Student: The target is a bacterial aldehyde-activating protein: MKTTYHDSCHCGAVRYAAALDLSEGVRRCNCSYCAKTRYAKAFTGDDELTILAGKEMLADYRGPDSVWPEDHIHHRFCTRCGVQVFSRGYLENFGGWFYAVNTATLDDASDEELAAAPIIYENGREDRQEEAPAVTSYL

The starting binder is a nanobody: QLQLVESGGGLVQAGGSLRLSCTASGSTLRLGWFRQGPGKEREFVAYIKISNGSTYYADSVKGRFTISRDNAKNTLYLQMNSLKSEDTAVYYCLALYNPGGRNYVVWGKGTRVTVSS

A model of the two together, with the target as the first chain:
Amino acid sequence: MKTTYHDSCHCGAVRYAAALDLSEGVRRCNCSYCAKTRYAKAFTGDDELTILAGKEMLADYRGPDSVWPEDHIHHRFCTRCGVQVFSRGYLENFGGWFYAVNTATLDDASDEELAAAPIIYENGREDRQEEAPAVTSYL
Amino acid sequence: QLQLVESGGGLVQAGGSLRLSCTASGSTLRLGWFRQGPGKEREFVAYIKISNGSTYYADSVKGRFTISRDNAKNTLYLQMNSLKSEDTAVYYCLALYNPGGRNYVVWGKGTRVTVSS
Repeated sequence: MKTTYHDSCHCGAVRYAAALDLSEGVRRCNCSYCAKTRYAKAFTGDDELTILAGKEMLADYRGPDSVWPEDHIHHRFCTRCGVQVFSRGYLENFGGWFYAVNTATLDDASDEELAAAPIIYENGREDRQEEAPAVTSYL
Repeated sequence: QLQLVESGGGLVQAGGSLRLSCTASGSTLRLGWFRQGPGKEREFVAYIKISNGSTYYADSVKGRFTISRDNAKNTLYLQMNSLKSEDTAVYYCLALYNPGGRNYVVWGKGTRVTVSS
């Protein structure tokens, strides 16, 4: 069941709401971006995230490999505190545009809710996102 | 270094067909095609994931274009059928490859396709 969570970066300048069903899983990926940012992400639709404050504080990072339209990934982070808050991307099998939300920003998710969410590991390093990598303990 | 070489472009009448080829000289994660029409930005056409063979197409070409790969020849193809004037563009082969765990994108030099009405 989707629940609307309220989210913020660490300094509070960026705030948003996201409708998520954490039972669908939290993704951890070994690709270089996700590994460097320690990104624990939950997906939702393009119309399921609303920026409530601090849109002007959001920077936009696109990696050098973000040339694929179905991988046109825009990583957003707060310019004041540096927290990566969400990404917006395109995948046709999600109906096109989607959000990936940093679950560390879910201010009203309890520790128990977060602990109960399934963890789905992805081998993004080898472009095999449907498979877990051989080593996951550090993700 | 990964190198990409395209061929197969040319002049074709609307409704006609062309097949583009791209040879890749190294290990890749994705191979695909982009195009740039006159006065337009580059746009996605199609790609193949090497790991599982899945194919992906832009809406504007679905049902008309087919992407494929010959593993033995290390060659990527784009079969373009039912060509329209809006398909006129320089077509670029493109690869995603990951030496040492970092993703890189390499572009070919392009091959020109002109569709006459």

What is the site like?

Tutor: It is mostly loops, where the target's hydrophobic V67, W68 and P69 lie among acidic D65, E70, D71, E92, E126 and D127. All structures and binding effects here are computed, not measured. Numbering is sequential along each chain, not an antibody scheme.

Student: What do the binder edits R30N and L94I do together?

Tutor: They cause a large predicted loss. R30, in CDR1, forms salt bridges with target D71 and D127, and both R30 and L94 rest against target W68. The variant cannot be placed reliably. Losing those bridges may matter, but neither edit is isolated.

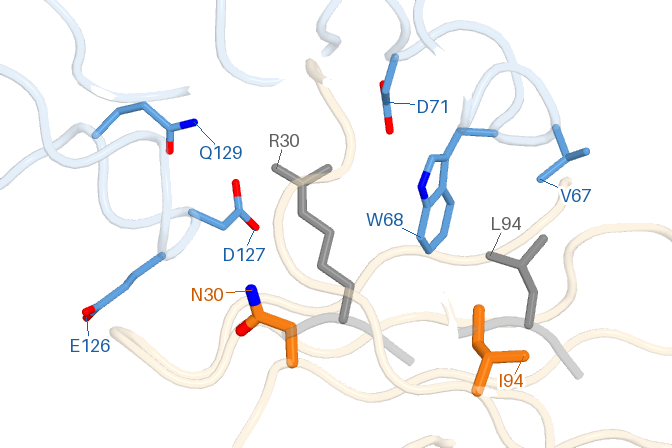
R30N and L94I near target W68, D71 and D127, with old side chains gray, new ones orange and target residues blue. In every panel, a dashed line is a polar contact in that particular model; some don't hold up in repeat predictions, and the text doesn't count them.

Student: What about Y47R, at the start of CDR2?

Tutor: Predicted binding is much stronger, and this becomes the working design. Arginine keeps tyrosine's contact with target W68 and adds a salt bridge to target E70. That pairing probably outweighs binder K49 losing its contacts with target D127 and Q129.

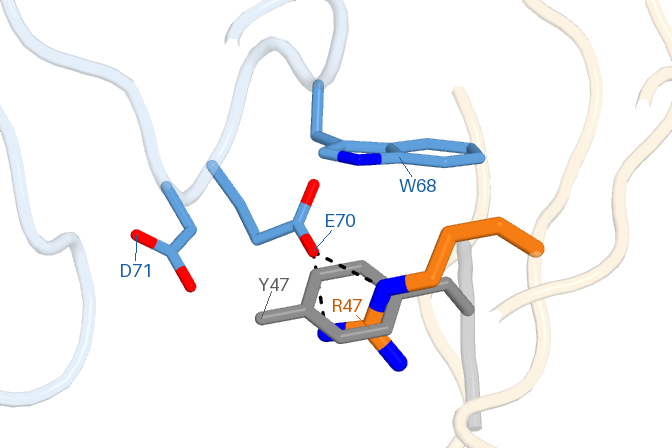
Y47R beside target W68, E70 and D71.

Student: And G101Q, in CDR3?

Tutor: Predicted affinity is about the same, so glycine stays. Glycine grazes target S32 and R125, and glutamine grazes S32 and K36, suggesting a peripheral position.

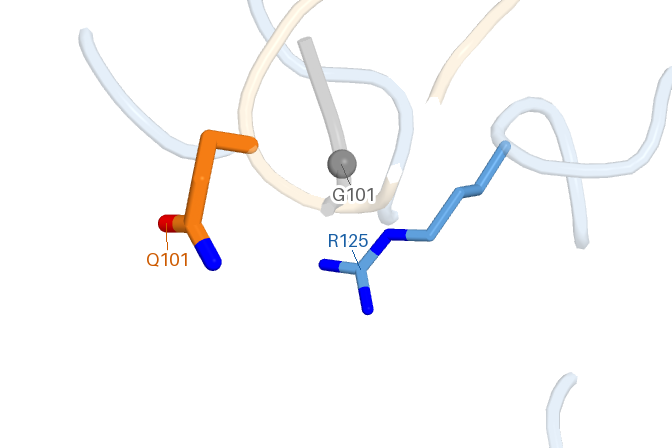
G101Q near target R125.

Student: How do L96H and N103S fare in that loop?

Tutor: They bring a predicted gain, and both are kept. Histidine lies against target D65, as leucine does. Serine gives up asparagine's hydrogen bond to that aspartate, while binder F34 gains contact with target W68. These contacts don't clearly explain the gain, and neither edit can take sole credit.

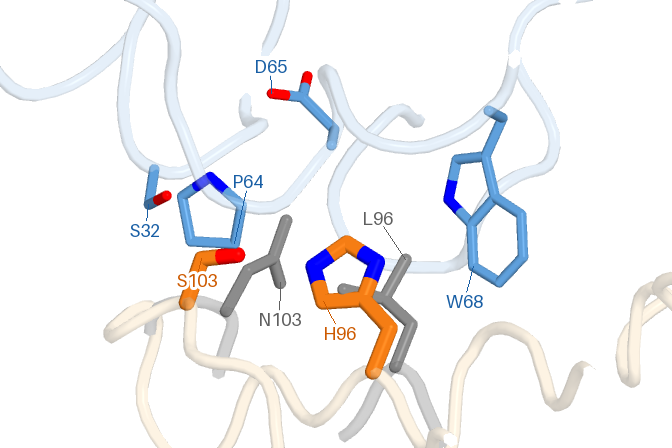
L96H and N103S with target S32, P64, D65 and W68.

Student: What does Y56K do, at the far end of CDR2?

Tutor: It lowers predicted affinity. Tyrosine sits against target E70 and E92 and hydrogen-bonds to the latter. Lysine offers only a salt bridge to E92, apparently too little in exchange.

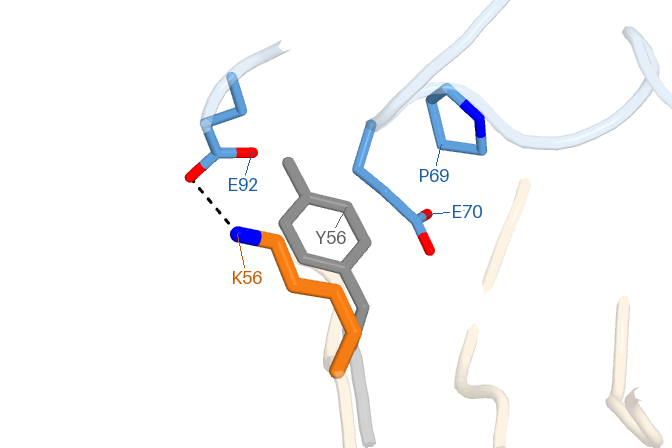
Y56K beside target P69, E70 and E92.

Student: And L31M, in CDR1?

Tutor: Predicted binding hardly changes, and leucine stays. Either side chain only brushes target W68, so there seems little to gain or lose.

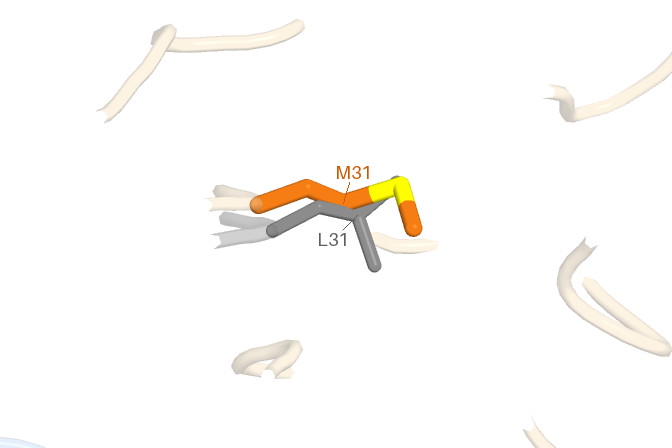
L31M, with no target residue close enough to draw.

Student: What happens with R47Y?

Tutor: Predicted binding is much weaker, so arginine remains. Tyrosine still meets target W68 but cannot form the salt bridge to target E70, which supports that charge pair as the reason arginine helps.

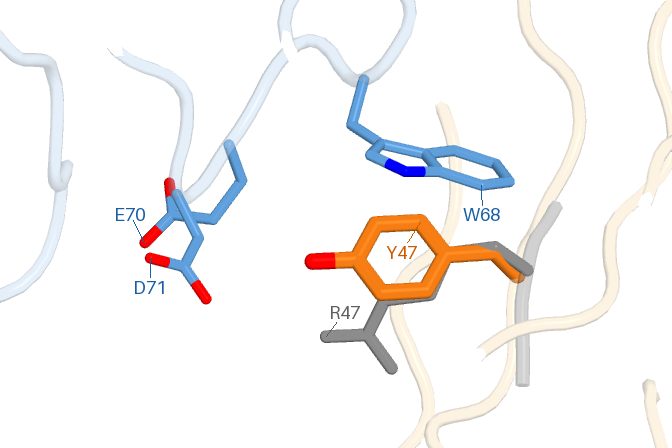
R47Y beside target W68, E70 and D71.

Student: How about Y56I?

Tutor: That is a predicted loss. Isoleucine keeps contact with target E70 but loses target E92, including the hydrogen bond. A purely hydrophobic side chain may suit these carboxylates poorly.

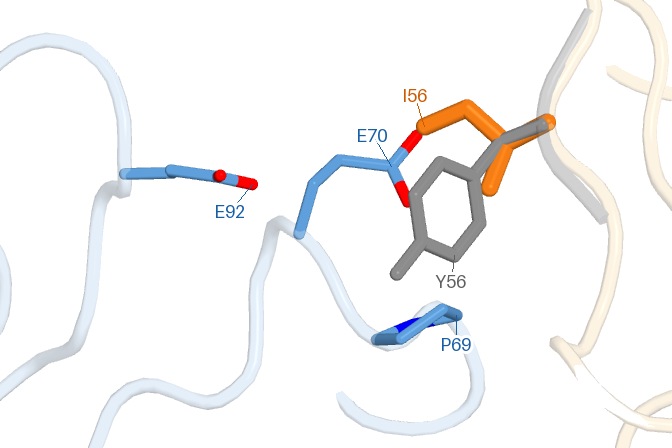
Y56I beside target P69, E70 and E92.

Student: And S103F?

Tutor: Predicted affinity is far lower. Serine skims target S32 and P64, whereas phenylalanine presses against target D65. The ring may shield that charge from water without offering a polar partner.

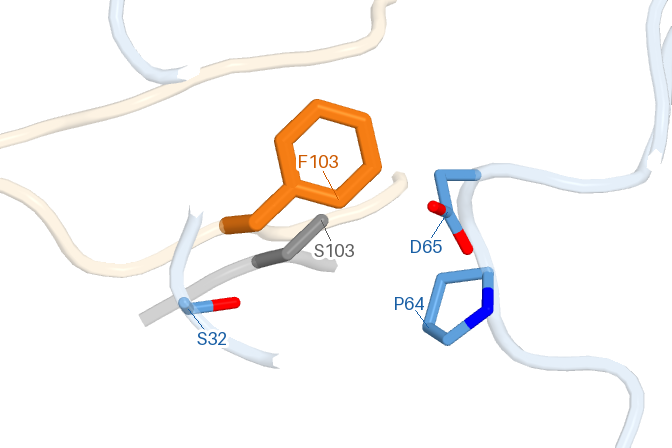
S103F near target S32, P64 and D65.

Student: What about S51R, within CDR2?

Tutor: Predicted binding weakens. Both residues hydrogen-bond to the backbone of target D127 and touch target R128. Arginine adds a salt bridge to target E130, but brings its positive charge close to R128, and that repulsion may dominate.

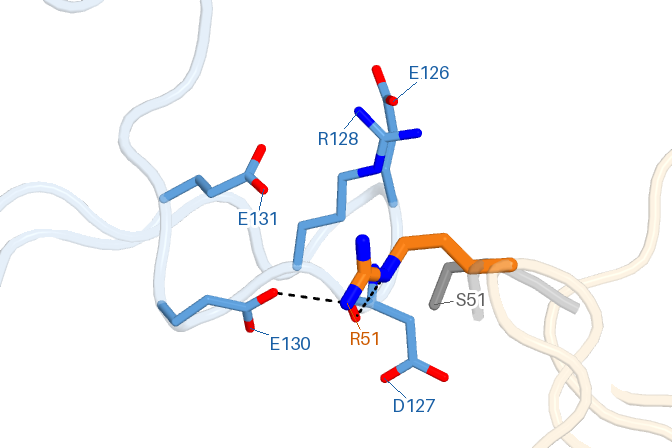
S51R near target D127, R128 and E130.

Student: How does Y56D fare?

Tutor: It gives a large predicted loss. Tyrosine's contacts with target E70 and E92 disappear, and aspartate places a negative charge near E70, probably adding repulsion to the lost packing.

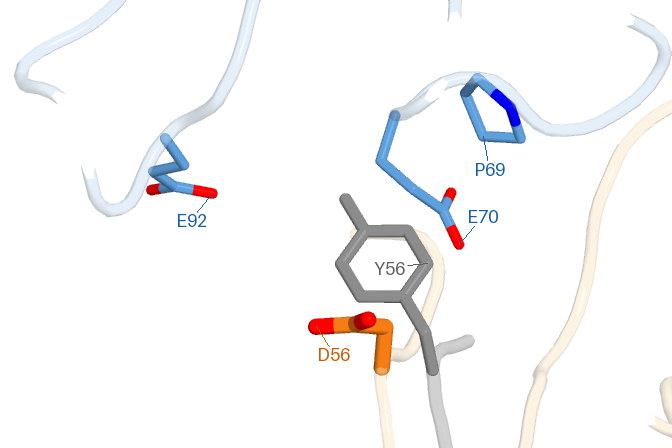
Y56D beside target P69, E70 and E92.

Student: What about G32Y with R102E?

Tutor: Predicted binding is far weaker. In the working design, G32, at the end of CDR1, lightly touches target W68, and R102 has no consistent partner. The variant has no reliable placement. Crowding by tyrosine or repulsion of glutamate by the acidic site is plausible, but they cannot be separated.

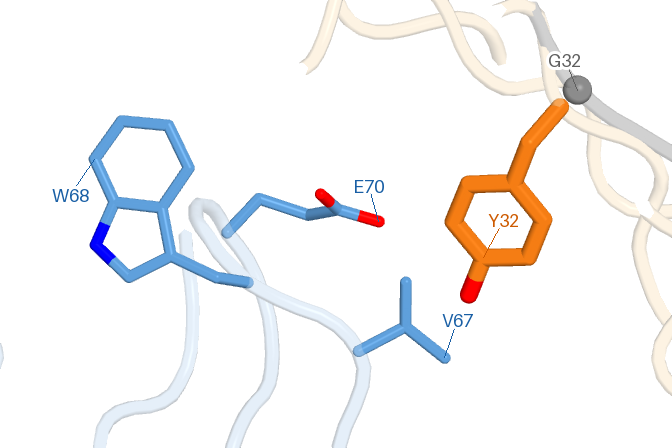
G32Y near target V67, W68 and E70.

Student: And P99E, in CDR3?

Tutor: Predicted affinity is higher, so E99 joins the working design. Neither residue contacts the target steadily, though binder V105 gains contact with target V67. Replacing rigid proline may let the loop settle differently, but direct contacts don't explain the result.

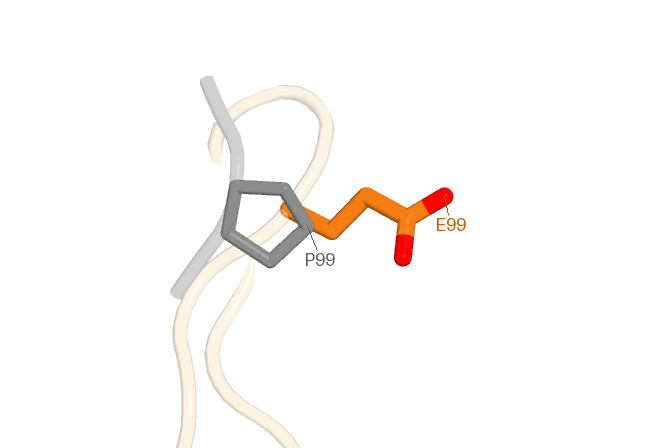
P99E, with no target residue close enough to draw.

Student: What does Y56N do?

Tutor: It leaves predicted affinity about level, and tyrosine stays. Asparagine keeps contact with target E70 but loses target E92, so that hydrogen bond seems dispensable. Isoleucine has the same contact yet fares worse, suggesting that neutral polarity matters, although that variant lacks P99E.

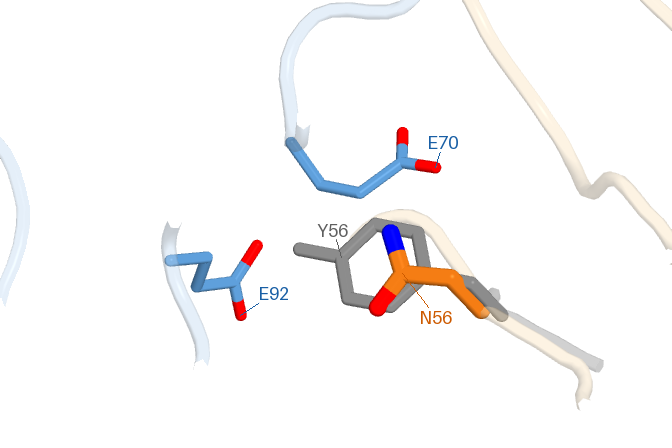
Y56N beside target E70 and E92.

Student: How about S103Y?

Tutor: The result is a predicted loss. Serine only skirts target S32, P64 and D65. Tyrosine lies against target C31 and D65 and hydrogen-bonds to the backbone of target G124. As with phenylalanine, covering the aspartate with a ring may cost more than the new contacts return.

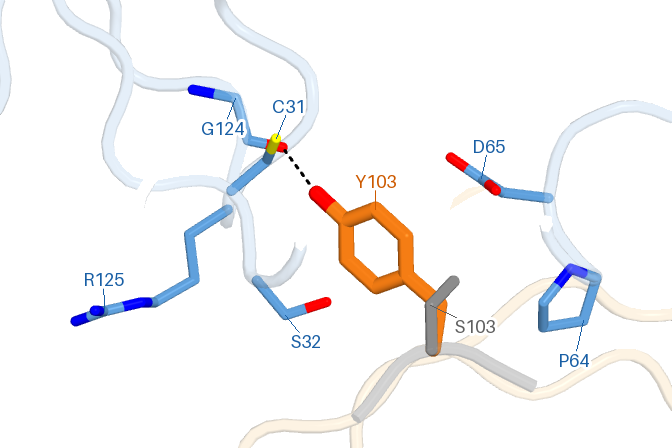
S103Y near target C31, D65 and G124.

Student: And G32I with H96M?

Tutor: Predicted affinity falls sharply. Isoleucine makes fuller contact with target W68 than glycine does, and methionine reaches it too while keeping histidine's contact with target D65. Meanwhile, binder F44 and R47 lose that tryptophan. The new side chains may displace its existing partners, though neither edit can be blamed alone.

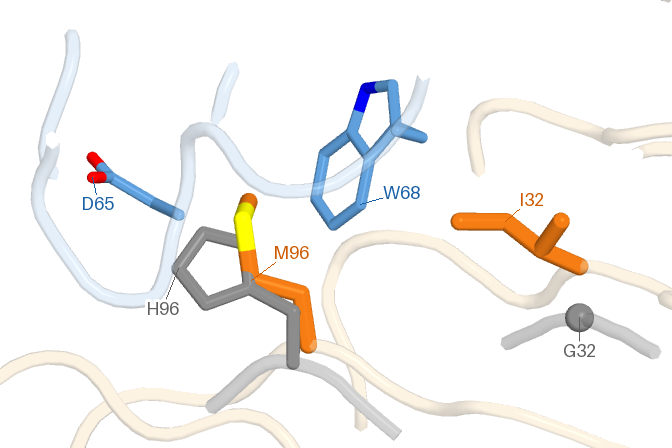
G32I and H96M beside target D65 and W68.

Student: What happens with H96K?

Tutor: Predicted binding is weaker, so histidine stays. Lysine keeps the contact with target D65 and adds a salt bridge to it, but binder F44 loses target W68. The charge pair may not repay the disturbed packing.

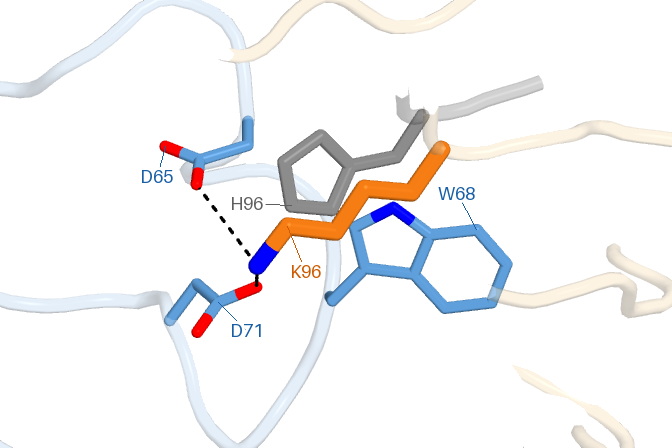
H96K near target D65, W68 and D71.

Student: Which design comes out best overall?

Tutor: The one carrying Y47R, L96H, P99E and N103S, whose predicted binding is much stronger than the start's: QLQLVESGGGLVQAGGSLRLSCTASGSTLRLGWFRQGPGKEREFVARIKISNGSTYYADSVKGRFTISRDNAKNTLYLQMNSLKSEDTAVYYCLAHYNEGGRSYVVWGKGTRVTVSS

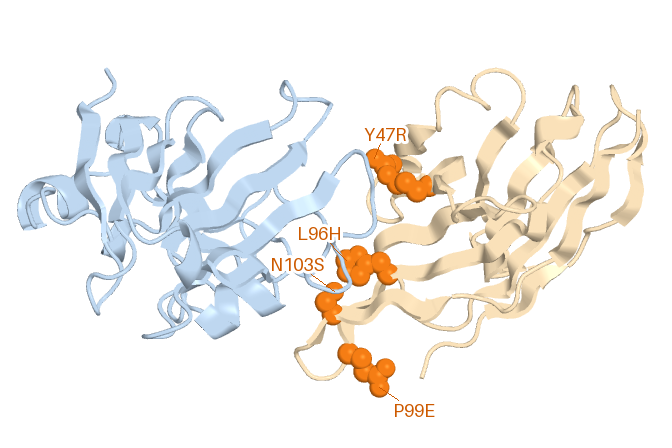
The whole final complex, with the target pale blue, the binder pale orange and side chains that differ from the start as orange spheres.

Student: So what does this target want from a binder?

Tutor: The predictions favor packing around target W68, supplied by binder R30, F44, R47 and L94, together with well-placed positive charges. Binder R47 pairs with target E70, the best-supported preference, and binder R30 pairs with target D71 and D127. In the modelled interface, binder S51 and N98 hydrogen-bond to the target backbone, while L29 and V105 add packing.

They also favor a neutral side chain capable of hydrogen bonding at binder position 56, either tyrosine or asparagine, along with histidine over lysine at 96, glutamate over proline at 99, and small serines at 51 and 103.

They disfavor an acid at binder position 56, aromatic rings at 103 and possibly bulk at 32, which changes only in paired edits. Positive charge is no general solution on this acidic site: at binder positions 51, 56 and 96, it makes a new salt bridge and still lowers predicted affinity.